# Fitting a minibinder to the helical face of a DUF721 protein

A surface that mixes aliphatic side chains with aromatic rings, hydroxyls and lysines poses a chemical problem: a partner has to cover the greasy parts without stranding the polar ones away from water. The helical site on this bacterial DUF721 domain-containing protein was such a surface.

Target sequence: MKGRYDYHMKADRLSGVIEAVIGSLGLTPKYHGWQVVTNWSDIVGQQVAKTATAIRFDNETLYVAVADDAWRQELVMQNDSILDKIHQYSYGRVVKRLRFVRGEKG

Starting minibinder, 74 residues: QSEKRKKLIRKLKKLLKELERMEKTVSGDFKAEARILIPIIESILEDGSSEEMMEKLLKLLKKFVKYFEKYFDQ

Modelled complex:
């Protein structure tokens, strides 16, 4: 069984190296913002995540795509609550604003 | 100067493609890191960053790909 490890070694050394290089380039806020995008469902929970997807982070703003207009209005009203959830993660503090955008067609 | 920059951009683009391939085939922390790094590299390629920044980023990406190949793909 040599296989495919879907293991998690946690790769702490790799993360440390990545963070050090990212920091030396002045890119830490960008790295942390995209970390929020990647961890979105863990941060906001399945109920929100199935209707809204973080798609981009730019200039302290997290962009969240929502296909359903009723859900988009609901999530706009929950803005501060969602920001509070994001801020529970140390890397999430870089997110200062949320922008809920129509996420499907264009 | 201009030629060195073009070479760095080509190398970064090649490694970006490799990182995108890895992101689609792996799971766990490597997938999470790849998802974070891909848009950052795209931004750097788009903005025309300094040669120094591109060199440092290239070194990071080579280490990332080598680490993956050593411990996870083979």
């Amino acid at each position: 069984m040599k296989g495919r490890y879907d293991y998690h070694m946690k790769a702490d050394r790799l993360s440390g190296v990545i963070e050090a290089v990212i920091g030396s380039l002045g890119l830490t806020p960008k790295y942390h913002g995209w970390q929020v995008v990647t961890n979105w469902s863990d941060i906001v929970g399945q109920q929100v995540a199935k209707t809204a997807t973080a798609i981009r982070f730019d200039n302290e703003t997290l962009y969240v795509a929502v296909a359903d207009d009723a859900w988009r209005q609901e999530l706009v009203m929950q803005n501060d609550s969602i920001l509070d959830k994001i801020h529970q993660y140390s890397y999430g503090r870089v997110v200062k604003r949320l922008r809920f955008v129509r996420g499907e067609k264009g | 100067q201009s030629e060195k920059r073009k070479k760095l951009i080509r190398k970064l683009k090649k490694l970006l493609k490799e990182l995108e391939r890895m992101e689609k085939t792996v799971s766990g922390d490597f997938k999470a890191e790849a998802r974070i790094l891909i848009p950052i590299i795209e931004s750097i390629l788009e903005d025309g960053s300094s040669e120094e920044m591109m060199e440092k980023l290239l070194k990071l990406l080579k280490k990332f790909v080598k680490y993956f190949e050593k411990y996870f793909d083979q």

The binder met the site with its second and third helices. Each mutant was built on the best design so far, the baseline, and compared with it. Every structure and effect on binding described here was computed, not measured.

## 1. L37I

Leu37, on binder helix 2, rested against target Ile18. With isoleucine there, the mutant scored level with the baseline and was not kept. Ile37 reached the same partner, so the contact seemed indifferent to where the side chain branched.

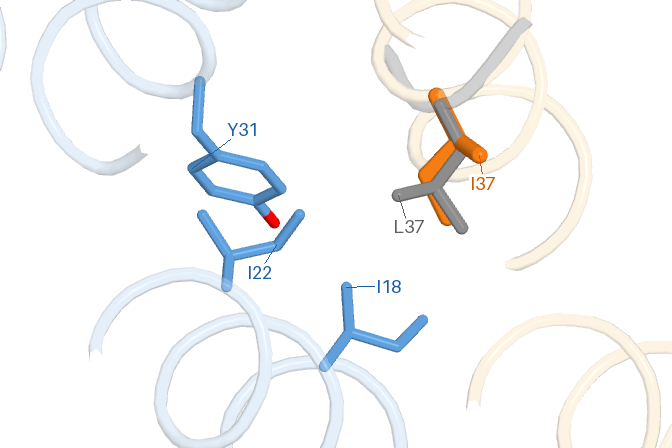
L37I beside target Ile18, Ile22 and Tyr31, with the old side chain in gray, the new one in orange and target residues in blue. Only one of the repeated predictions is pictured each time, with dashes for its possible hydrogen bonds; the text follows the consensus of the predictions, so the two can differ.

## 2. E33M

Binder Glu33 hydrogen-bonded to target Ser15 and Tyr31 and lay against Ile18. Changing it to methionine was expected to reduce affinity, and glutamate stayed. Met33 touched target Ala11, Leu14 and Ser15 but made neither hydrogen bond, while binder Asp29 came close to the similarly charged target Asp12. The new packing probably did not repay the lost polar contacts.

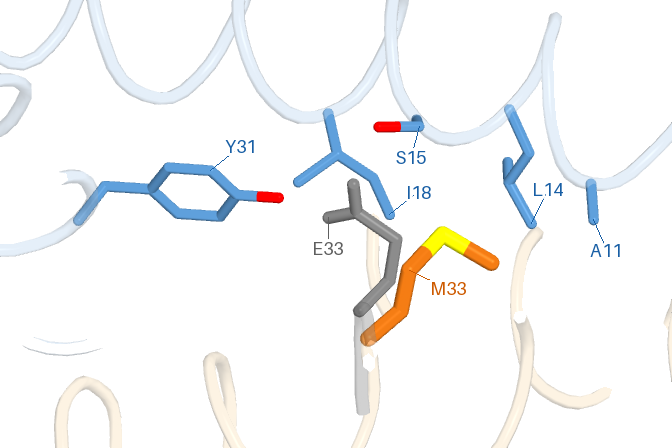
E33M with target Ala11, Leu14, Ser15, Ile18 and Tyr31.

## 3. R35N

Asparagine replaced Arg35 of helix 2, which leaned on target Thr38. Predicted affinity hardly moved, and the baseline stood. The shorter Asn35 only grazed that threonine, suggesting that the arginine's packing contributed little.

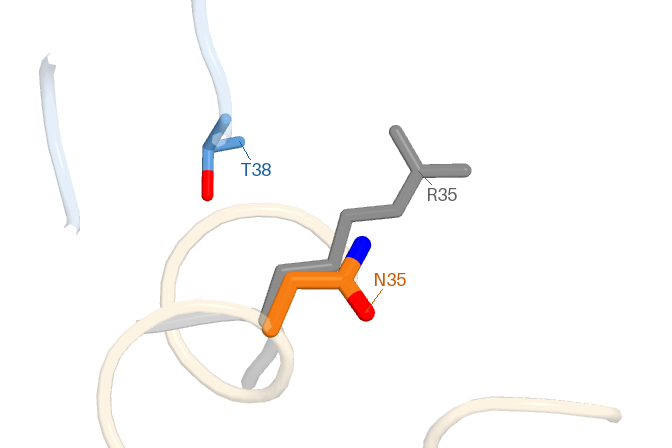
R35N next to target Thr38.

## 4. I36K+L60W

Ile36 on helix 2 sat against target Tyr31, Trp34 and Gln35, and Leu60 on helix 3 against target Ile18, Val21 and Ile22. With lysine and tryptophan in their places, the mutant scored far below the baseline. No reliable bound arrangement emerged. A charge against aromatic rings and a bulky indole against aliphatic residues were both plausible liabilities, but their effects could not be separated.

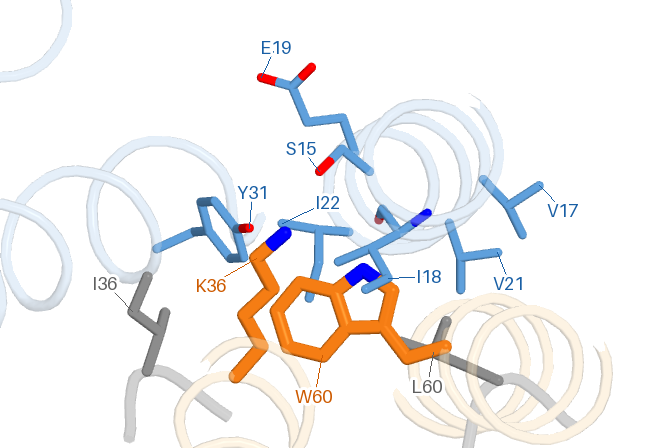
I36K+L60W laid onto the baseline's pose, with target Ser15, Val17, Ile18, Glu19, Val21, Ile22 and Tyr31.

## 5. I40L+K56R

Two conservative edits altered binder Ile40, which contacted target Lys30 and Tyr31, and binder Lys56, which lay on target Leu25. Together they were expected to enhance affinity, and both entered the baseline.

Leu40 kept both partners and added target Trp34, while Arg56 stayed on Leu25. Nearby, binder Arg35 gained a backbone hydrogen bond to target Thr38, Ile36 reached that threonine too, and Leu37 met target Tyr31, although binder Ser43 lost its hydrogen bond to target Lys30. Leucine may have let helix 2 settle more snugly, but neither edit was tested alone.

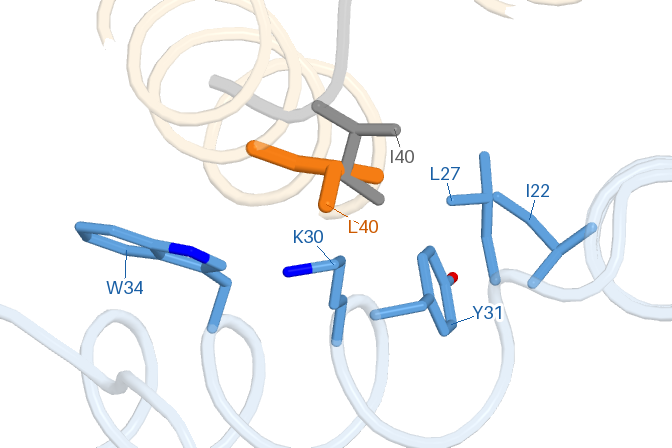
I40L among target Ile22, Leu27, Lys30, Tyr31 and Trp34.

## 6. F30A+E46D

Binder Phe30 covered target Leu14, and binder Glu46 formed a salt bridge with the target's own Arg56. Shortening them to alanine and aspartate gave a mutant that scored below the baseline. Ala30 scarcely reached Leu14, Asp46 had no lasting target contact, and binder Phe64 also slipped off Leu14. Either the uncovered leucine or the broken ion pair could have been responsible.

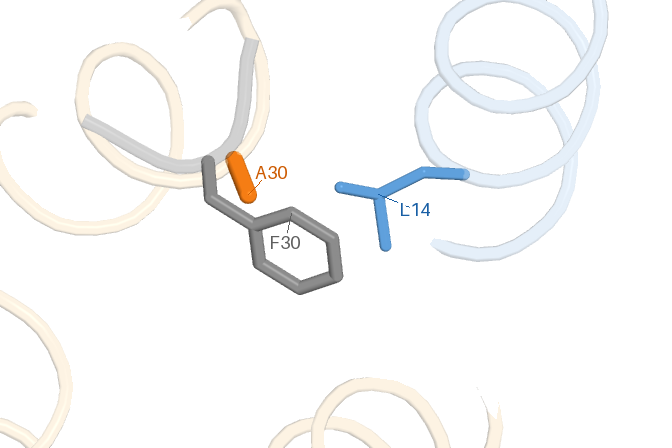
F30A beside target Leu14.

## 7. R35S+L40H

Serine replaced Arg35, which met target Thr38 through packing and a backbone hydrogen bond, and histidine replaced Leu40, which touched target Lys30, Tyr31 and Trp34. A large reduction in affinity was expected, and the binder could not be placed with confidence. Since position 35 had tolerated asparagine, suspicion fell on the polar imidazole at 40, though the pairing left that unproven.

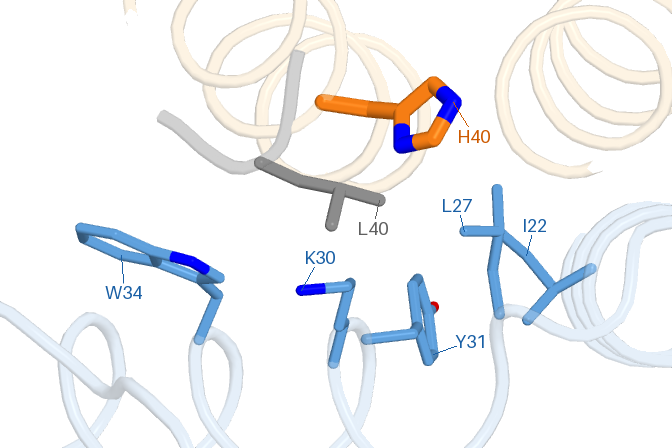
L40H laid onto the baseline's pose, with target Ile22, Leu27, Lys30, Tyr31 and Trp34.

## 8. L40V+F64Y

Leu40, against target Lys30, Tyr31 and Trp34, became valine, while Phe64 of helix 3, against target Leu14 and Ile18, became tyrosine. This mutant scored below the baseline.

Both new residues kept their partners. Binder Glu33 and Ser43 even gained hydrogen bonds to target Ser15 and Lys30, respectively, and binder Asp47 formed a salt bridge with that lysine. The contacts therefore did not explain the loss. Looser filling by valine or partial burial of the tyrosine hydroxyl remained possibilities.

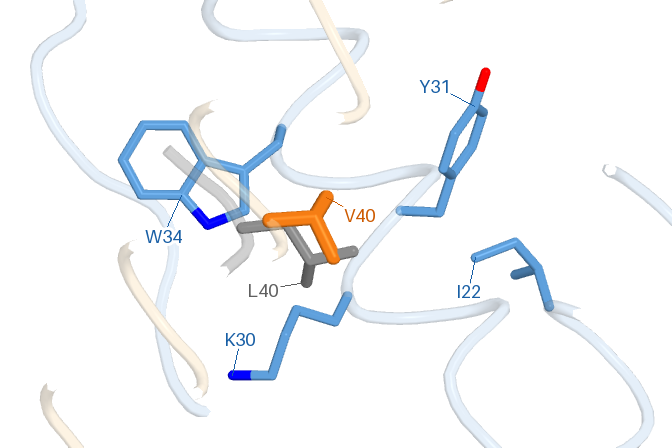
L40V with target Ile22, Lys30, Tyr31 and Trp34.

## 9. R35I+I36S

These neighbors on helix 2 shared target Thr38, and Ile36 also touched target Tyr31, Trp34 and Gln35. Isoleucine at 35 with serine at 36 was expected to reduce affinity sharply. The complex was too uncertain for contacts to be read. Removing hydrocarbon from the well-surrounded position 36 seemed the likelier cause, although this mutant alone could not establish it.

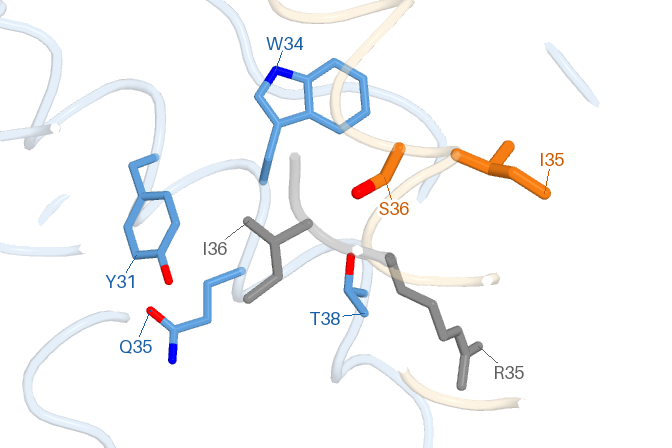
R35I+I36S laid onto the baseline's pose, with target Tyr31, Trp34, Gln35 and Thr38.

## 10. R56F+F64W

On helix 3, Arg56 lay along target Leu25, and Phe64 covered target Leu14 and Ile18. Phenylalanine and tryptophan at these positions scored far below the baseline, with no trustworthy model of the complex. The indole may have been too large for its place, or the rigid ring at 56 a poor substitute for a flexible, charged chain.

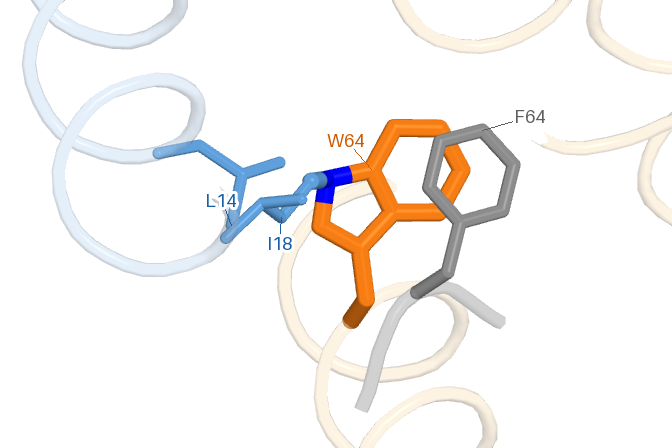
F64W beside target Leu14 and Ile18.

## 11. I36S

Here serine alone replaced Ile36, the binder residue spanning target Tyr31, Trp34, Gln35 and Thr38. The mutant scored far below the baseline and had no well-defined binding mode. This edit was thus sufficient for a collapse like that of mutant 9, without any change at 35. A small hydroxyl side chain presumably could not cover the two aromatic rings as isoleucine had.

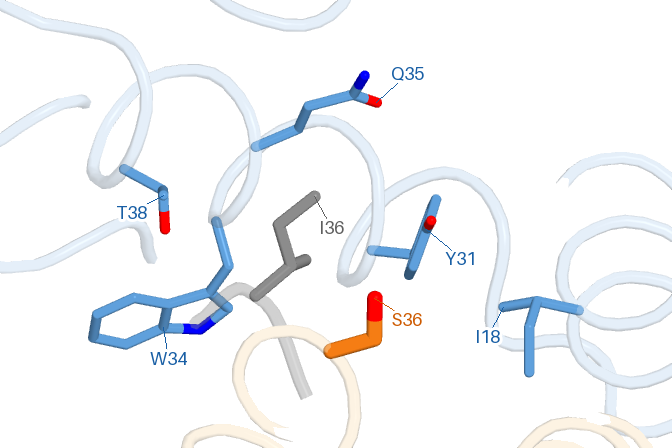
I36S laid onto the baseline's pose, with target Ile18, Tyr31, Trp34, Gln35 and Thr38.

## 12. F30V+L60Y

Valine replaced Phe30, which rested on target Leu14, and tyrosine replaced Leu60, which in this baseline touched target Val21, Ile22 and Leu25. The pair was expected to reduce affinity greatly.

Val30 merely brushed Leu14, and Tyr60 kept Val21 and Leu25 but lost Ile22. Binder Asp47 gained a salt bridge to target Lys30, and binder Arg56 a hydrogen bond to the backbone of target Ser24. Those polar additions apparently could not offset poorer packing along the aliphatic strip, though each edit's share was unknown.

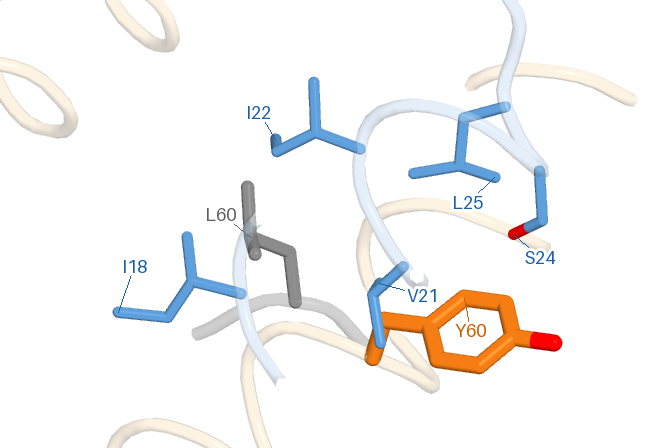
L60Y among target Ile18, Val21, Ile22, Ser24 and Leu25.

## 13. R35L+I36Q

Arg35, on target Thr38, became leucine, and Ile36, on target Tyr31, Trp34, Gln35 and Thr38, became glutamine. The result scored far below the baseline, and its placement on the target was uncertain. Lysine, serine and glutamine at 36 had now all accompanied large losses, pointing to a need for nonpolar bulk rather than length alone. A contribution from Leu35 could not be excluded.

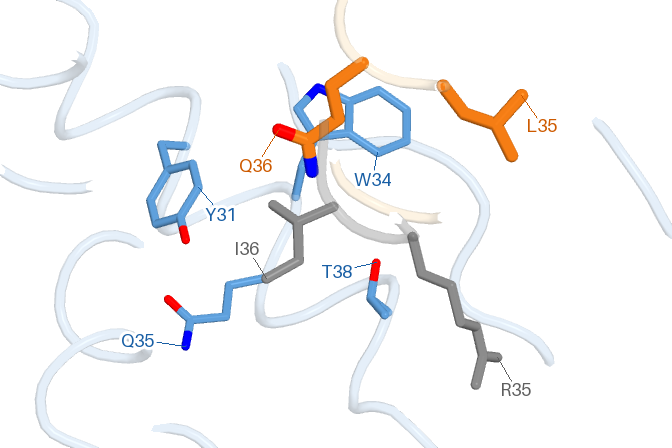
R35L+I36Q laid onto the baseline's pose, with target Tyr31, Trp34, Gln35 and Thr38.

## 14. A32K

Ala32 on helix 2 had no persistent contact with the target. Lysine there scored about even with the baseline and was not adopted. Lys32 found no steady partner either, so its added length and charge probably stayed in solvent.

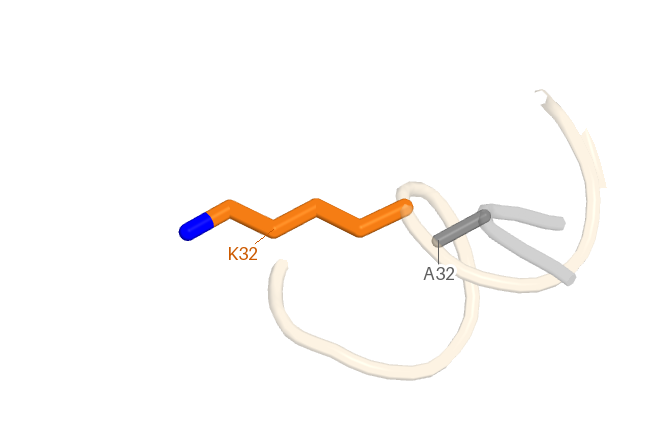
A32K, with no target residue near enough to be drawn.

## 15. P39N+F68T

Asparagine replaced Pro39, which sat in helix 2 against target Trp34, and threonine replaced Phe68, a helix 3 residue without a stable target contact. The mutant scored above the baseline, and both edits were carried forward.

Asn39 still touched Trp34, and Thr68 stayed off the target. Binder Glu33 gained packing against target Tyr31, and binder Asp47 paired with target Lys30. On the other hand, binder Arg35 lost its backbone hydrogen bond, and binder Asp29 approached target Asp12. Removing a proline may have relaxed the helix, but the edits were not separated. The salt bridge was an incomplete explanation, having also appeared in mutants 8 and 12.

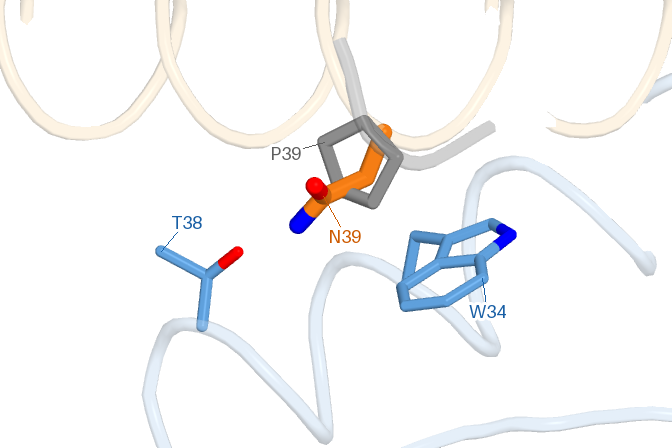
P39N beside target Trp34 and Thr38.

## 16. I44V

Ile44 on helix 2 contacted target Leu27. Trimming it to valine was expected to enhance affinity, and the edit was kept. Val44 held the same contact, while the close approach of binder Asp29 to target Asp12 disappeared. The smaller side chain may have allowed a shift that eased this distant repulsion, though the local contacts offered no explanation.

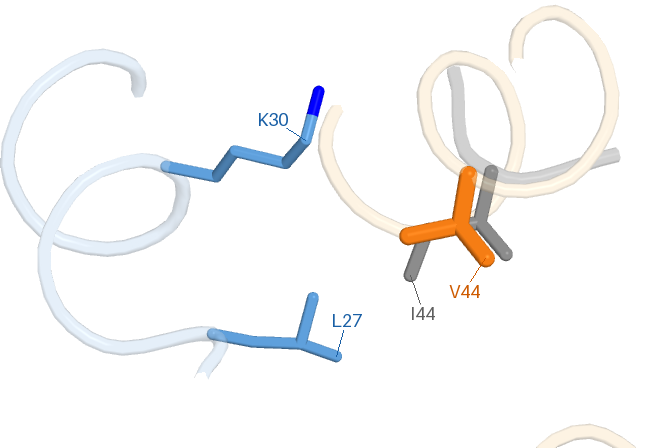
I44V with target Leu27 and Lys30.

## The final design and what the target wants

The best design was mutant 16, which carried P39N+I40L+I44V+K56R+F68T. It scored far above the starting design, and its interface was predicted with confidence.

Final sequence: QSEKRKKLIRKLKKLLKELERMEKTVSGDFKAEARILINLIESVLEDGSSEEMMERLLKLLKKFVKYTEKYFDQ

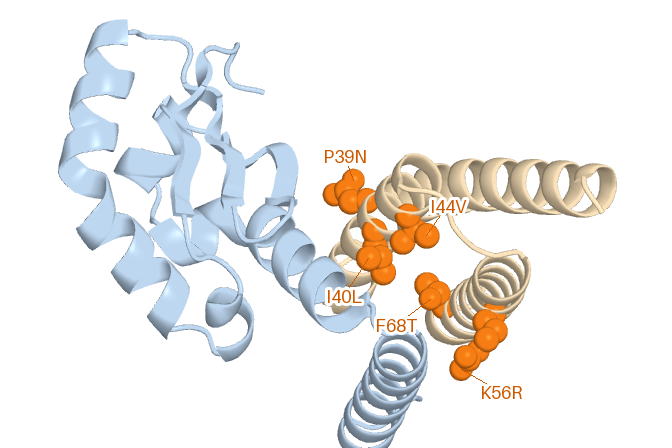
The whole final complex, with the target in pale blue, the binder in pale orange and side chains that differ from the start as orange spheres.

The predictions favored medium-sized aliphatic side chains at the center of helix 2. The clearest case was Ile36 against target Tyr31 and Trp34. Around it, they favored leucine at 40 and valine at 44, and accepted leucine or isoleucine at 37. The target's strip of Leu14, Ile18, Val21 and Ile22 was best served by keeping binder Phe30, Leu60 and Phe64, although that evidence came from paired edits. Binder Met53, Leu57, Tyr67 and Tyr71 extended the modelled interface but were never varied.

Among polar positions, the predictions favored Glu33, hydrogen-bonded to target Tyr31, over methionine. The final model also placed binder Ser43 and Asp47 on target Lys30, binder Arg56 on target Ser24 and Leu25, and asparagine instead of proline against target Trp34. Binder positions 32 and 35 each tolerated a substitution.

The changes to avoid, by these predictions, were polar residues at 36 and, less certainly, histidine at 40, small residues at 30 and bulkier aromatics at 56, 60 or 64. Extra hydrogen bonds and salt bridges at the rim did not rescue mutants that altered the hydrophobic center unfavorably.